# Fitting a nanobody to a helical surface of CheA

How does a protein hold on to a surface that is both oily and charged? The site on the chemotaxis protein CheA from Desulfovibrio posed that problem. Its helices presented leucines among glutamates, aspartates and a few basic residues. Covering a leucine is usually favorable, but covering the carboxylate beside it strips away water, a cost that a polar partner has to repay.

The target sequence: MQGNDEVRSLFEEESRERLAAIERGLLDLEKHGADADQAMIHGIFREAHSVKAGANLLGLKSIESLAHKLENVLEMIRRGELTPTGRIVSILLEGLDALQDLLEDLDGSESRDISRPLERLARVESLRR

The starting nanobody: QVQLQESGGGLVQAGGSLRLSCAASGNTSSIRSMGWYRQAPGKEREFVASITRLGVTDYADSVKGRFTISRDNAKNTVYLQMNSLKPEDTAVYYCAVSSDYRLTSVSEADYWGQGTQVTVSS

The predicted pose of the binder on its target:
């Protein structure tokens, strides 16, 4: 358990840094709209993917699910299927805020109600139908 | 209801440094961003710096490279490290908080501190 606690602590610290990078990138995307740099969009996507992958490895299903939804919306933006408007960016930022809440209490994360941010992100995903 | 308590202002010579602090209390769970504004005599209040819960910062062009904003989320406290101070930095500095991730215009602030005087002498 000592080694697992160290791995969880590293995941927590690294994921906080990744969420900050995603937030910075989302705010920059909002400012640049259709002219957003593809390299920046790829970077944000990779950060979300890394959080998802680490959560999967550690069996943190709530964090994994929320990161996966964020990743899906970011993929739509990357493909040009969705414009990162103020509304879309706000929904993504709300998801990041929910992820940060989970990271602050990993032991309680699996029992925390994240249905609202998940529903809002899923609604964004469905816009292509 | 959020209350903001500022500290750290004072008189300093040009080129000097000051560190401002602002502690938030009350219903702080809704705070998404914290920041600093300033108002010189006869001028409108202007944005200085802001920081989000996740640590993303923004700065006015006039202070970039000289001022650093940081926060301690456990204490609900925001700091402004002001280096290489100039006489034109003389102002009352106000702490502000918002429930929005964006805090750059005066209208985006939900709560204000009482202000702390910073005076930079030649």
């Amino acid at each position: 358990m000592q080694g697992n606690d160290e791995v969880r602590s590293l995941f927590e610290e690294e994921s906080r840094e990744r969420l900050a990078a995603i937030e910075r990138g989302l705010l920059d995307l909002e400012k640049h709209g259709a002219d957003a740099d593809q390299a920046m969009i790829h970077g944000i996507f990779r950060e979300a993917h890394s959080v998802k992958a680490g959560a999967n490895l550690l069996g943190l299903k709530s964090i994994e699910s929320l990161a996966h939804k964020l990743e899906n919306v970011l993929e739509m933006i990357r493909r040009g299927e969705l414009t990162p408007t103020g509304r879309i960016v706000s929904i993504l930022l709300e998801g990041l805020d929910a992820l940060q809440d989970l990271l602050e209490d990993l032991d309680g994360s699996e029992s925390r109600d994240i249905s609202r941010p998940l529903e809002r992100l899923a609604r964004v995903e469905s816009l292509r139908r | 209801q959020v209350q903001l308590q500022e500290s750290g202002g004072g008189l300093v010579q040009a080129g000097g440094s000051l560190r401002l602090s602002c502690a938030a209390s009350g219903n702080t769970s809704s705070i998404r961003s914290m920041g600093w504004y300033r108002q010189a005599p006869g001028k409108e209040r202007e944005f200085v710096a802001s920081i989000t819960r996740l640590g993303v910062t923004d700065y006015a062009d006039s202070v970039k490279g000289r001022f650093t904003i940081s926060r301690d989320n456990a204490k609900n406290t925001v700091y402004l490290q002001m280096n290489s101070l100039k006489p034109e930095d003389t102002a009352v500095y106000y702490c502000a908080v918002s429930s929005d991730y964006r805090l750059t215009s005066v209208s985006e602030a939900d709560y204000w501190g009482q202000g702390t005087q910073v005076t930079v002498s030649s």

All structures and binding effects here were computed, and only experiments could confirm them.

At the start, the nanobody's CDR2 loop laid T52, L54 and V56 around target E23, while its R53 paired with target D97, D101 and E104. R32 in CDR1 also reached target D97. From CDR3, Y101 met target L93, and R102 met target E30 and S90. Each design was made from the best one so far, called the reference, and compared with it.

## 1. G55F

G55F, in CDR2, was expected to reduce affinity. Neither the glycine nor the phenylalanine made a lasting contact with CheA, but binder R53 lost its packing against target Q100, and binder R102 its hydrogen bond to target S90. The bulky ring may have disturbed how the loops were seated. The starting nanobody remained the reference.

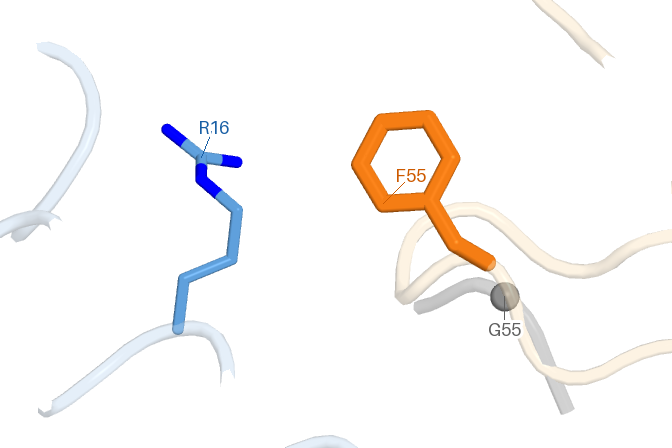
G55F near target R16, with the old side chain in gray, the new one in orange and target residues in blue. Each close-up shows one of several predicted models, with close polar atoms joined by dashes; the text follows the consensus of the predictions, so the two can differ.

## 2. R32K/G55A

R32K/G55A left predicted binding about the same. In CDR1, lysine kept the arginine's salt bridge to target D97, though it no longer packed against that residue. Alanine at binder position 55, like glycine, found no stable partner. The pair was tolerated, perhaps because the charge survived and the added methyl was small, but it was not carried forward.

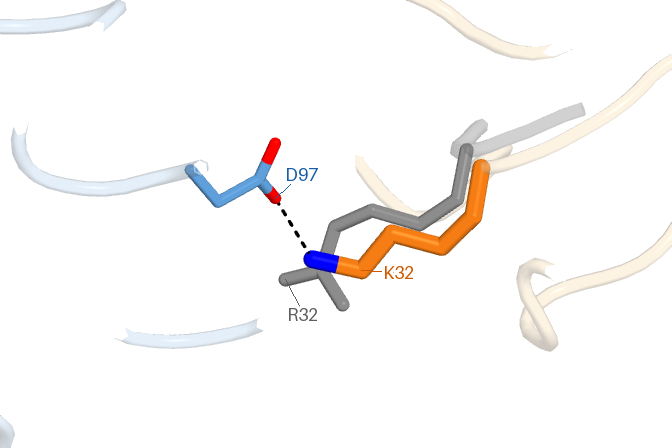
R32K beside target D97.

## 3. L54R/R102L

With L54R/R102L, the nanobody was predicted to bind more weakly. In CDR2, R54 kept the leucine's contacts with target L19, A20, E23 and Q100, and added salt bridges to E23 and D97 and hydrogen bonds to Q100 and the L96 backbone. In CDR3, L102 rested against target L27, giving up the arginine's salt bridge to E30 and hydrogen bond to S90.

New polar contacts thus did not guarantee a better design. Either substitution could have been responsible, and both were dropped.

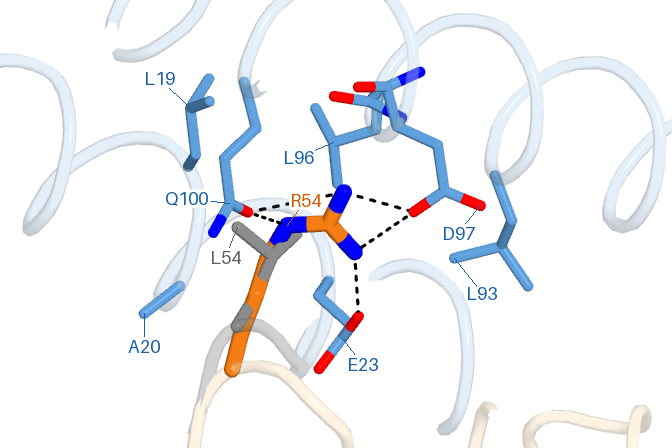
L54R among target L19, A20, E23, L93, L96, D97 and Q100.

## 4. T52S

The predicted effect of T52S was neutral. Serine preserved the hydrogen bond from this CDR2 position to target E23 but lost threonine's packing there, while binder Y101 gained contact with target D97. Threonine's methyl group apparently mattered little, and the reference stood.

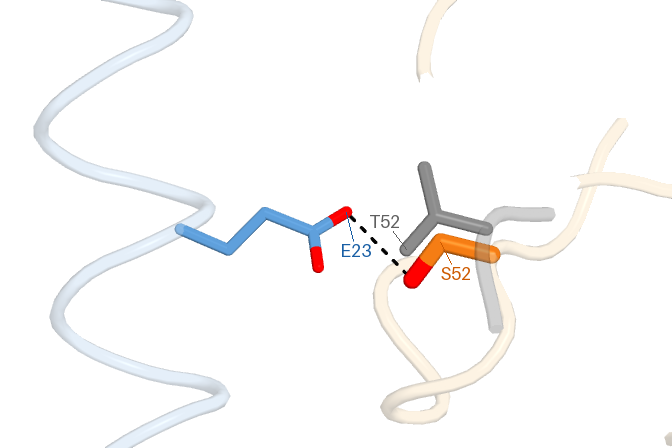
T52S beside target E23.

## 5. T52I

T52I was expected to enhance affinity. Isoleucine gave up the hydrogen bond to target E23, still lay against that residue, and reached target L27 as well. Covering the leucine plausibly repaid the loss of the hydroxyl.

Other contacts shifted too. Binder R32 moved its salt bridge from target D97 to E94, binder R53 exchanged its salt bridge with D97 for a hydrogen bond to that residue's backbone, and binder V56 left target A20. This design became the reference.

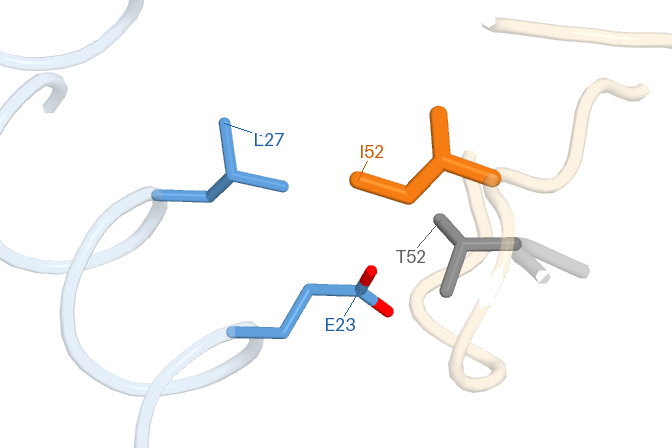
T52I with target E23 and L27.

## 6. R102L

R102L alone made the nanobody far less likely to bind, by the model. The arginine had tied CDR3 to target E30 through a salt bridge, and to S90 and the G86 backbone through hydrogen bonds. A leucine side chain can form none of these, and the variant had no reliable placement on CheA. That suggested these polar links were an anchor, and R102 stayed.

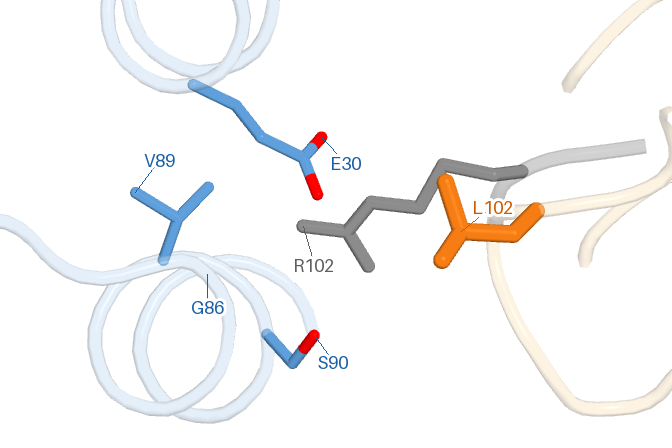
R102L with target E30, G86, V89 and S90.

## 7. L54I

For L54I, the predicted effect was strongly negative. The CDR2 leucine had nestled among target L19, A20, E23, L96 and Q100, its backbone hydrogen-bonded to E23. With isoleucine, no convincing complex emerged. The two side chains are isomers, so shape was the likely cause: isoleucine branches next to the backbone and may not have fitted the same space. L54 was retained.

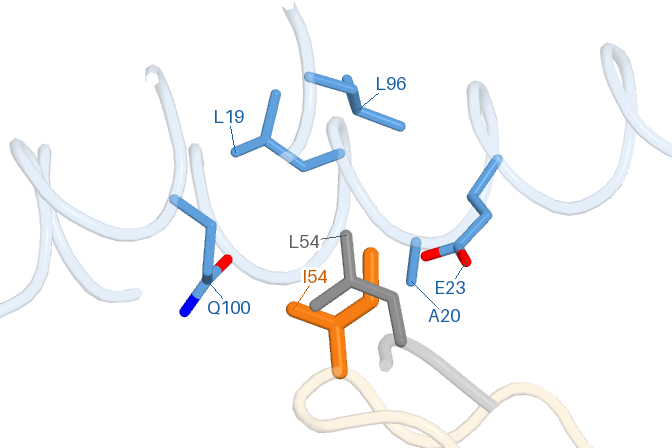
L54I among target L19, A20, E23, L96 and Q100.

## 8. V56Y

The V56Y design was predicted to bind much more tightly. Like valine, tyrosine at this CDR2 position lay against target E23, R24 and L27 and used its backbone to hydrogen-bond to E23. It also reached target K31 with a new hydrogen bond. A broad ring with a polar tip seemed well suited to this mixture of hydrocarbon and charge. The new reference carried T52I/V56Y.

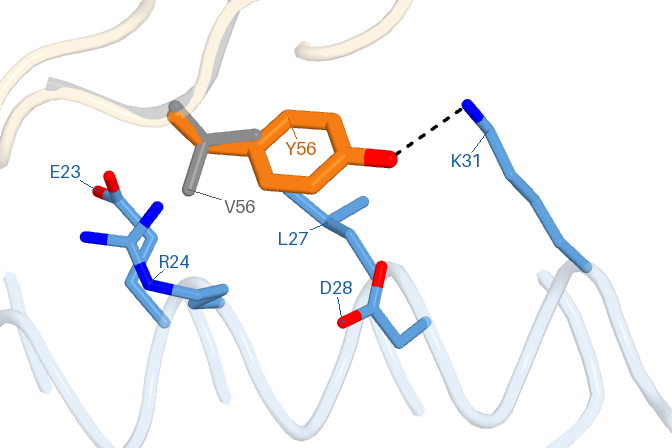
V56Y alongside target E23, R24, L27, D28 and K31.

## 9. Y101K

Y101K was expected to reduce affinity sharply. In CDR3, the tyrosine had covered target S90, L93, E94 and D97, with hydrogen bonds to D97 and the backbones of L93 and E94. The lysine variant could not be positioned with any certainty. Even beside acidic residues, a positive charge apparently could not replace the ring and its hydroxyl, so Y101 remained.

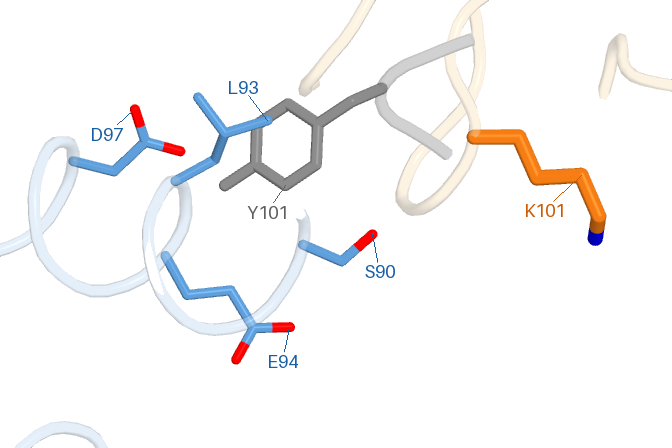
Y101K laid onto the earlier design's pose, with target S90, L93, E94 and D97.

## 10. Y56L

By the model, Y56L made binding far less likely. No dependable bound structure replaced the one in which tyrosine had touched target E23, R24, L27 and K31. Leucine could not supply the hydrogen bond to K31, but valine had sat at the interface without it, so that loss was at most a partial explanation. The reference was unchanged.

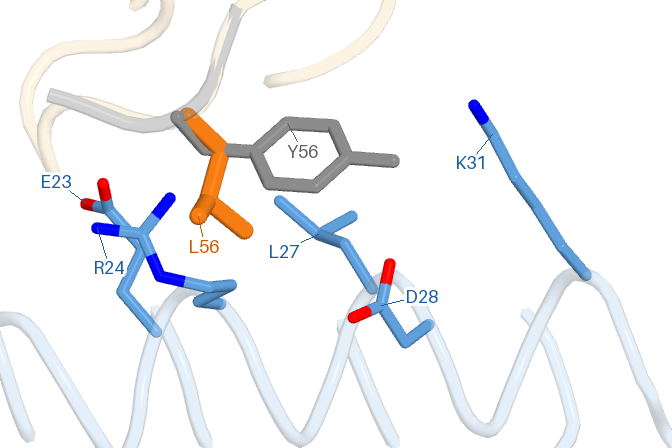
Y56L laid onto the earlier design's pose, with target E23, R24, L27, D28 and K31.

## 11. Y56W/R102G

Y56W/R102G had a large negative predicted effect. Tryptophan replaced the tyrosine that had reached target K31, glycine removed the side chain linking CDR3 to target E30, G86 and S90, and the binding geometry became uncertain. Since replacing R102 had already been damaging alone, this design said little about tryptophan itself. Neither substitution was kept.

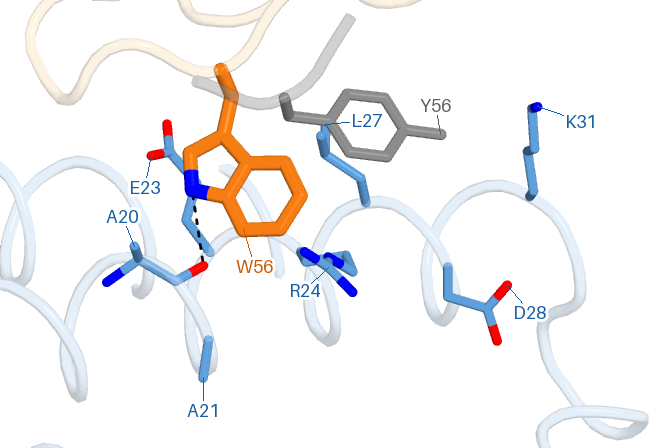
Y56W with target A20, A21, E23, R24, L27, D28 and K31.

## 12. I52L/D58E

With I52L/D58E, both in CDR2, the nanobody was predicted to bind more tightly. L52 touched target E23 and L27 as isoleucine had, and E58 kept the aspartate's salt bridge to target K31. Binder R53 also regained its salt bridge to target D97.

Different branching or a longer acidic side chain may have eased the fit, but the two effects could not be separated. Both substitutions joined Y56 in the new reference.

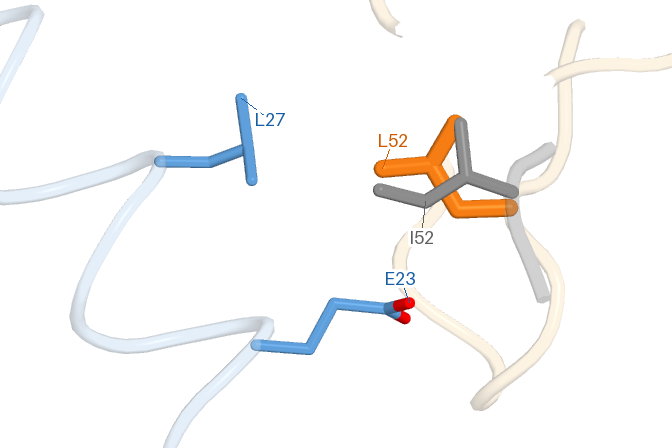
I52L with target E23 and L27.

## 13. Y56S

Y56S made little difference to predicted affinity. Serine lost the tyrosine's contacts with target L27 and K31 but stayed against E23 and R24, adding hydrogen bonds to E23 and the R24 backbone. These nearer bonds may have compensated. In this background, then, an aromatic ring was not essential, although the reference kept Y56.

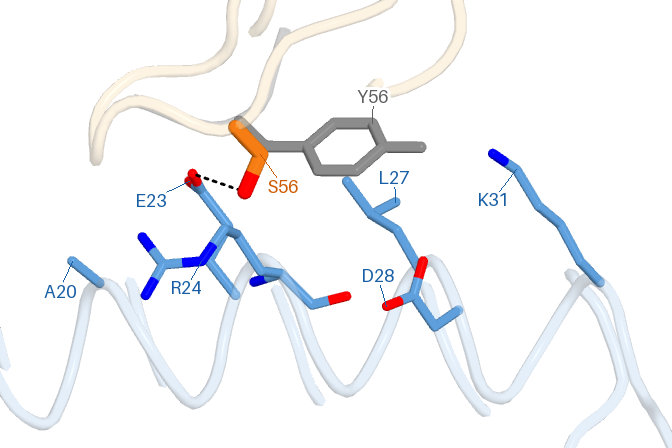
Y56S with target A20, E23, R24, L27, D28 and K31.

## 14. L52F/Y56N

L52F/Y56N was expected to reduce affinity greatly. F52 touched target L27 but no longer E23. N56 gained hydrogen bonds to target E23, R24 and the A20 backbone, while losing L27 and K31.

Elsewhere, binder G55 lost its backbone hydrogen bond to target E23, binder Y101 lost its bonds to the target backbone, and binder E58 came close to the like charge of target D28. The interface seemed to have shifted, though neither substitution could be singled out. Both were discarded.

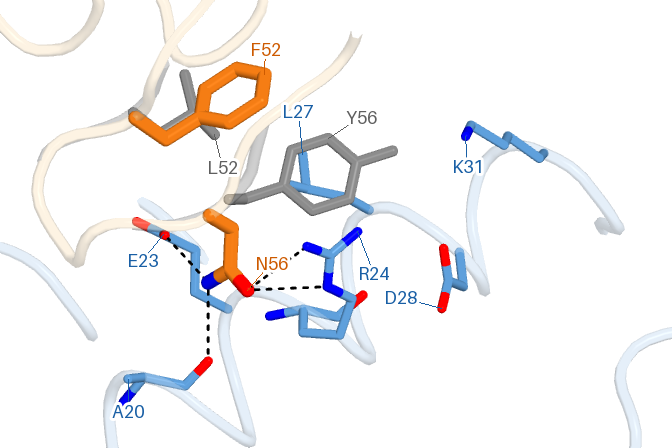
L52F/Y56N with target A20, E23, R24, L27, D28 and K31.

## 15. L52N

The L52N design was much less likely to bind, by the model. Leucine had rested against target E23 and L27, whereas asparagine yielded no trustworthy arrangement. The two are similar in size, so the polar amide was probably a poor partner for L27. This agreed with isoleucine's earlier advantage over threonine, and L52 stayed.

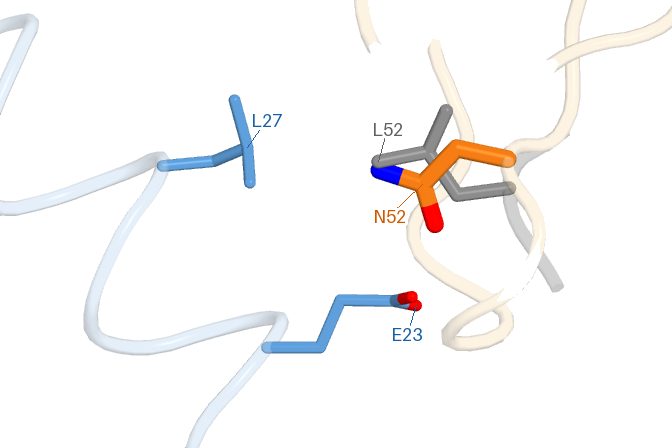
L52N laid onto the earlier design's pose, with target E23 and L27.

## 16. Y56E

With Y56E, predicted binding was much weaker. Glutamate preserved the packing against target E23, R24 and L27 and the backbone hydrogen bond to E23, but lost the bond to K31. Binder R53 lost its salt bridge to target D97, and binder Y101 exchanged its bonds to the target's L93 and E94 backbones for contacts with L27 and E30. An extra negative charge near target E23 and D28 may have driven this rearrangement. The reference held.

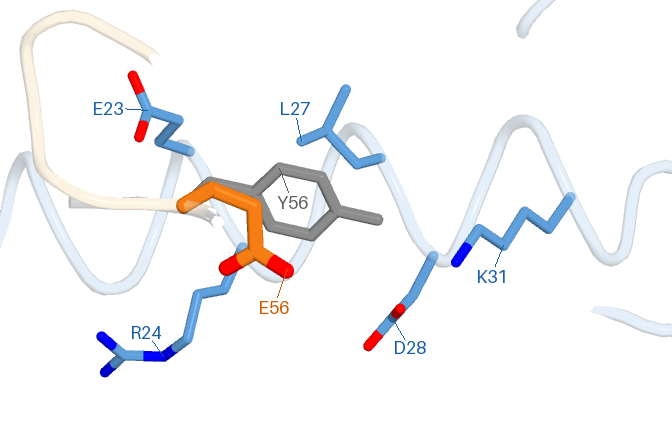
Y56E with target E23, R24, L27, D28 and K31.

## 17. R102Q

The predicted effect of R102Q was strongly negative. Glutamine only grazed target E30, without the arginine's salt bridge or its hydrogen bonds to G86 and S90. Binder Y101 again traded its bonds to the target backbone for target L27 and E30, and binder R53 lost its salt bridge to target D97. Polarity alone seemed insufficient without arginine's charge and reach, and the substitution was not adopted.

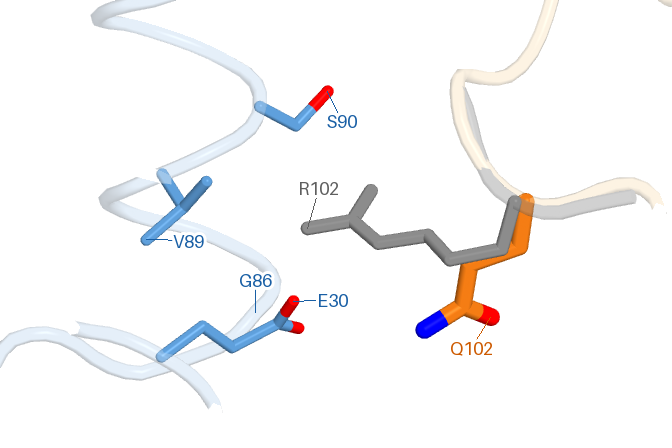
R102Q with target E30, G86, V89 and S90.

## What this surface asked of a binder

The best design overall was design 12, which differed from the start by T52L/V56Y/D58E. It was predicted to bind much more tightly than the starting nanobody, with a confidently modelled interface.

Its sequence: QVQLQESGGGLVQAGGSLRLSCAASGNTSSIRSMGWYRQAPGKEREFVASILRLGYTEYADSVKGRFTISRDNAKNTVYLQMNSLKPEDTAVYYCAVSSDYRLTSVSEADYWGQGTQVTVSS

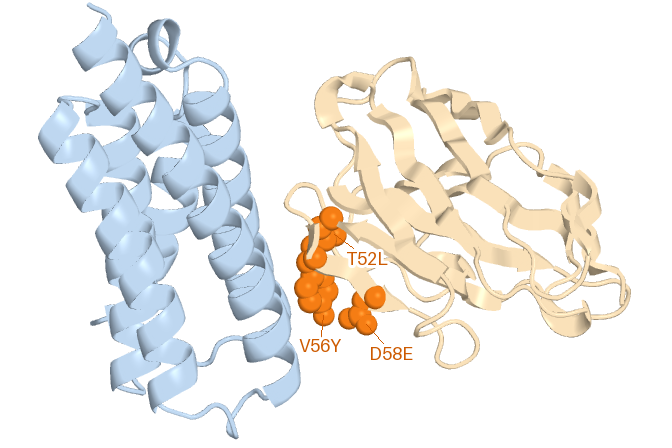
The whole final complex, with the target in pale blue, the binder in pale orange and the side chains that differ from the start as orange spheres.

CDR2 and CDR3 carried the interface. In CDR2, the predictions favored a medium-sized aliphatic side chain at 52 against target E23 and L27, and leucine at 54 among target L19, A20 and L96. At 56 they favored tyrosine reaching target K31, with serine a comparable alternative in the final background. The backbone of binder residues 54 to 56 supplied hydrogen bonds to target E23, giving that carboxylate partners amid the packing.

Around this core, the favored design matched charges: binder R53 with target D97, D101 and E104, and binder E58 with target K31. In CDR3, the predictions favored tyrosine at 101 along the target helix from S90 to D97, and arginine at 102 for target E30, G86 and S90.

They argued against replacing either CDR3 residue, and against asparagine at 52, isoleucine at 54, phenylalanine at 55, and leucine or glutamate at 56. What they favored overall was closely fitted nonpolar cover for the target's leucines, with polar partners placed for the charges beside them.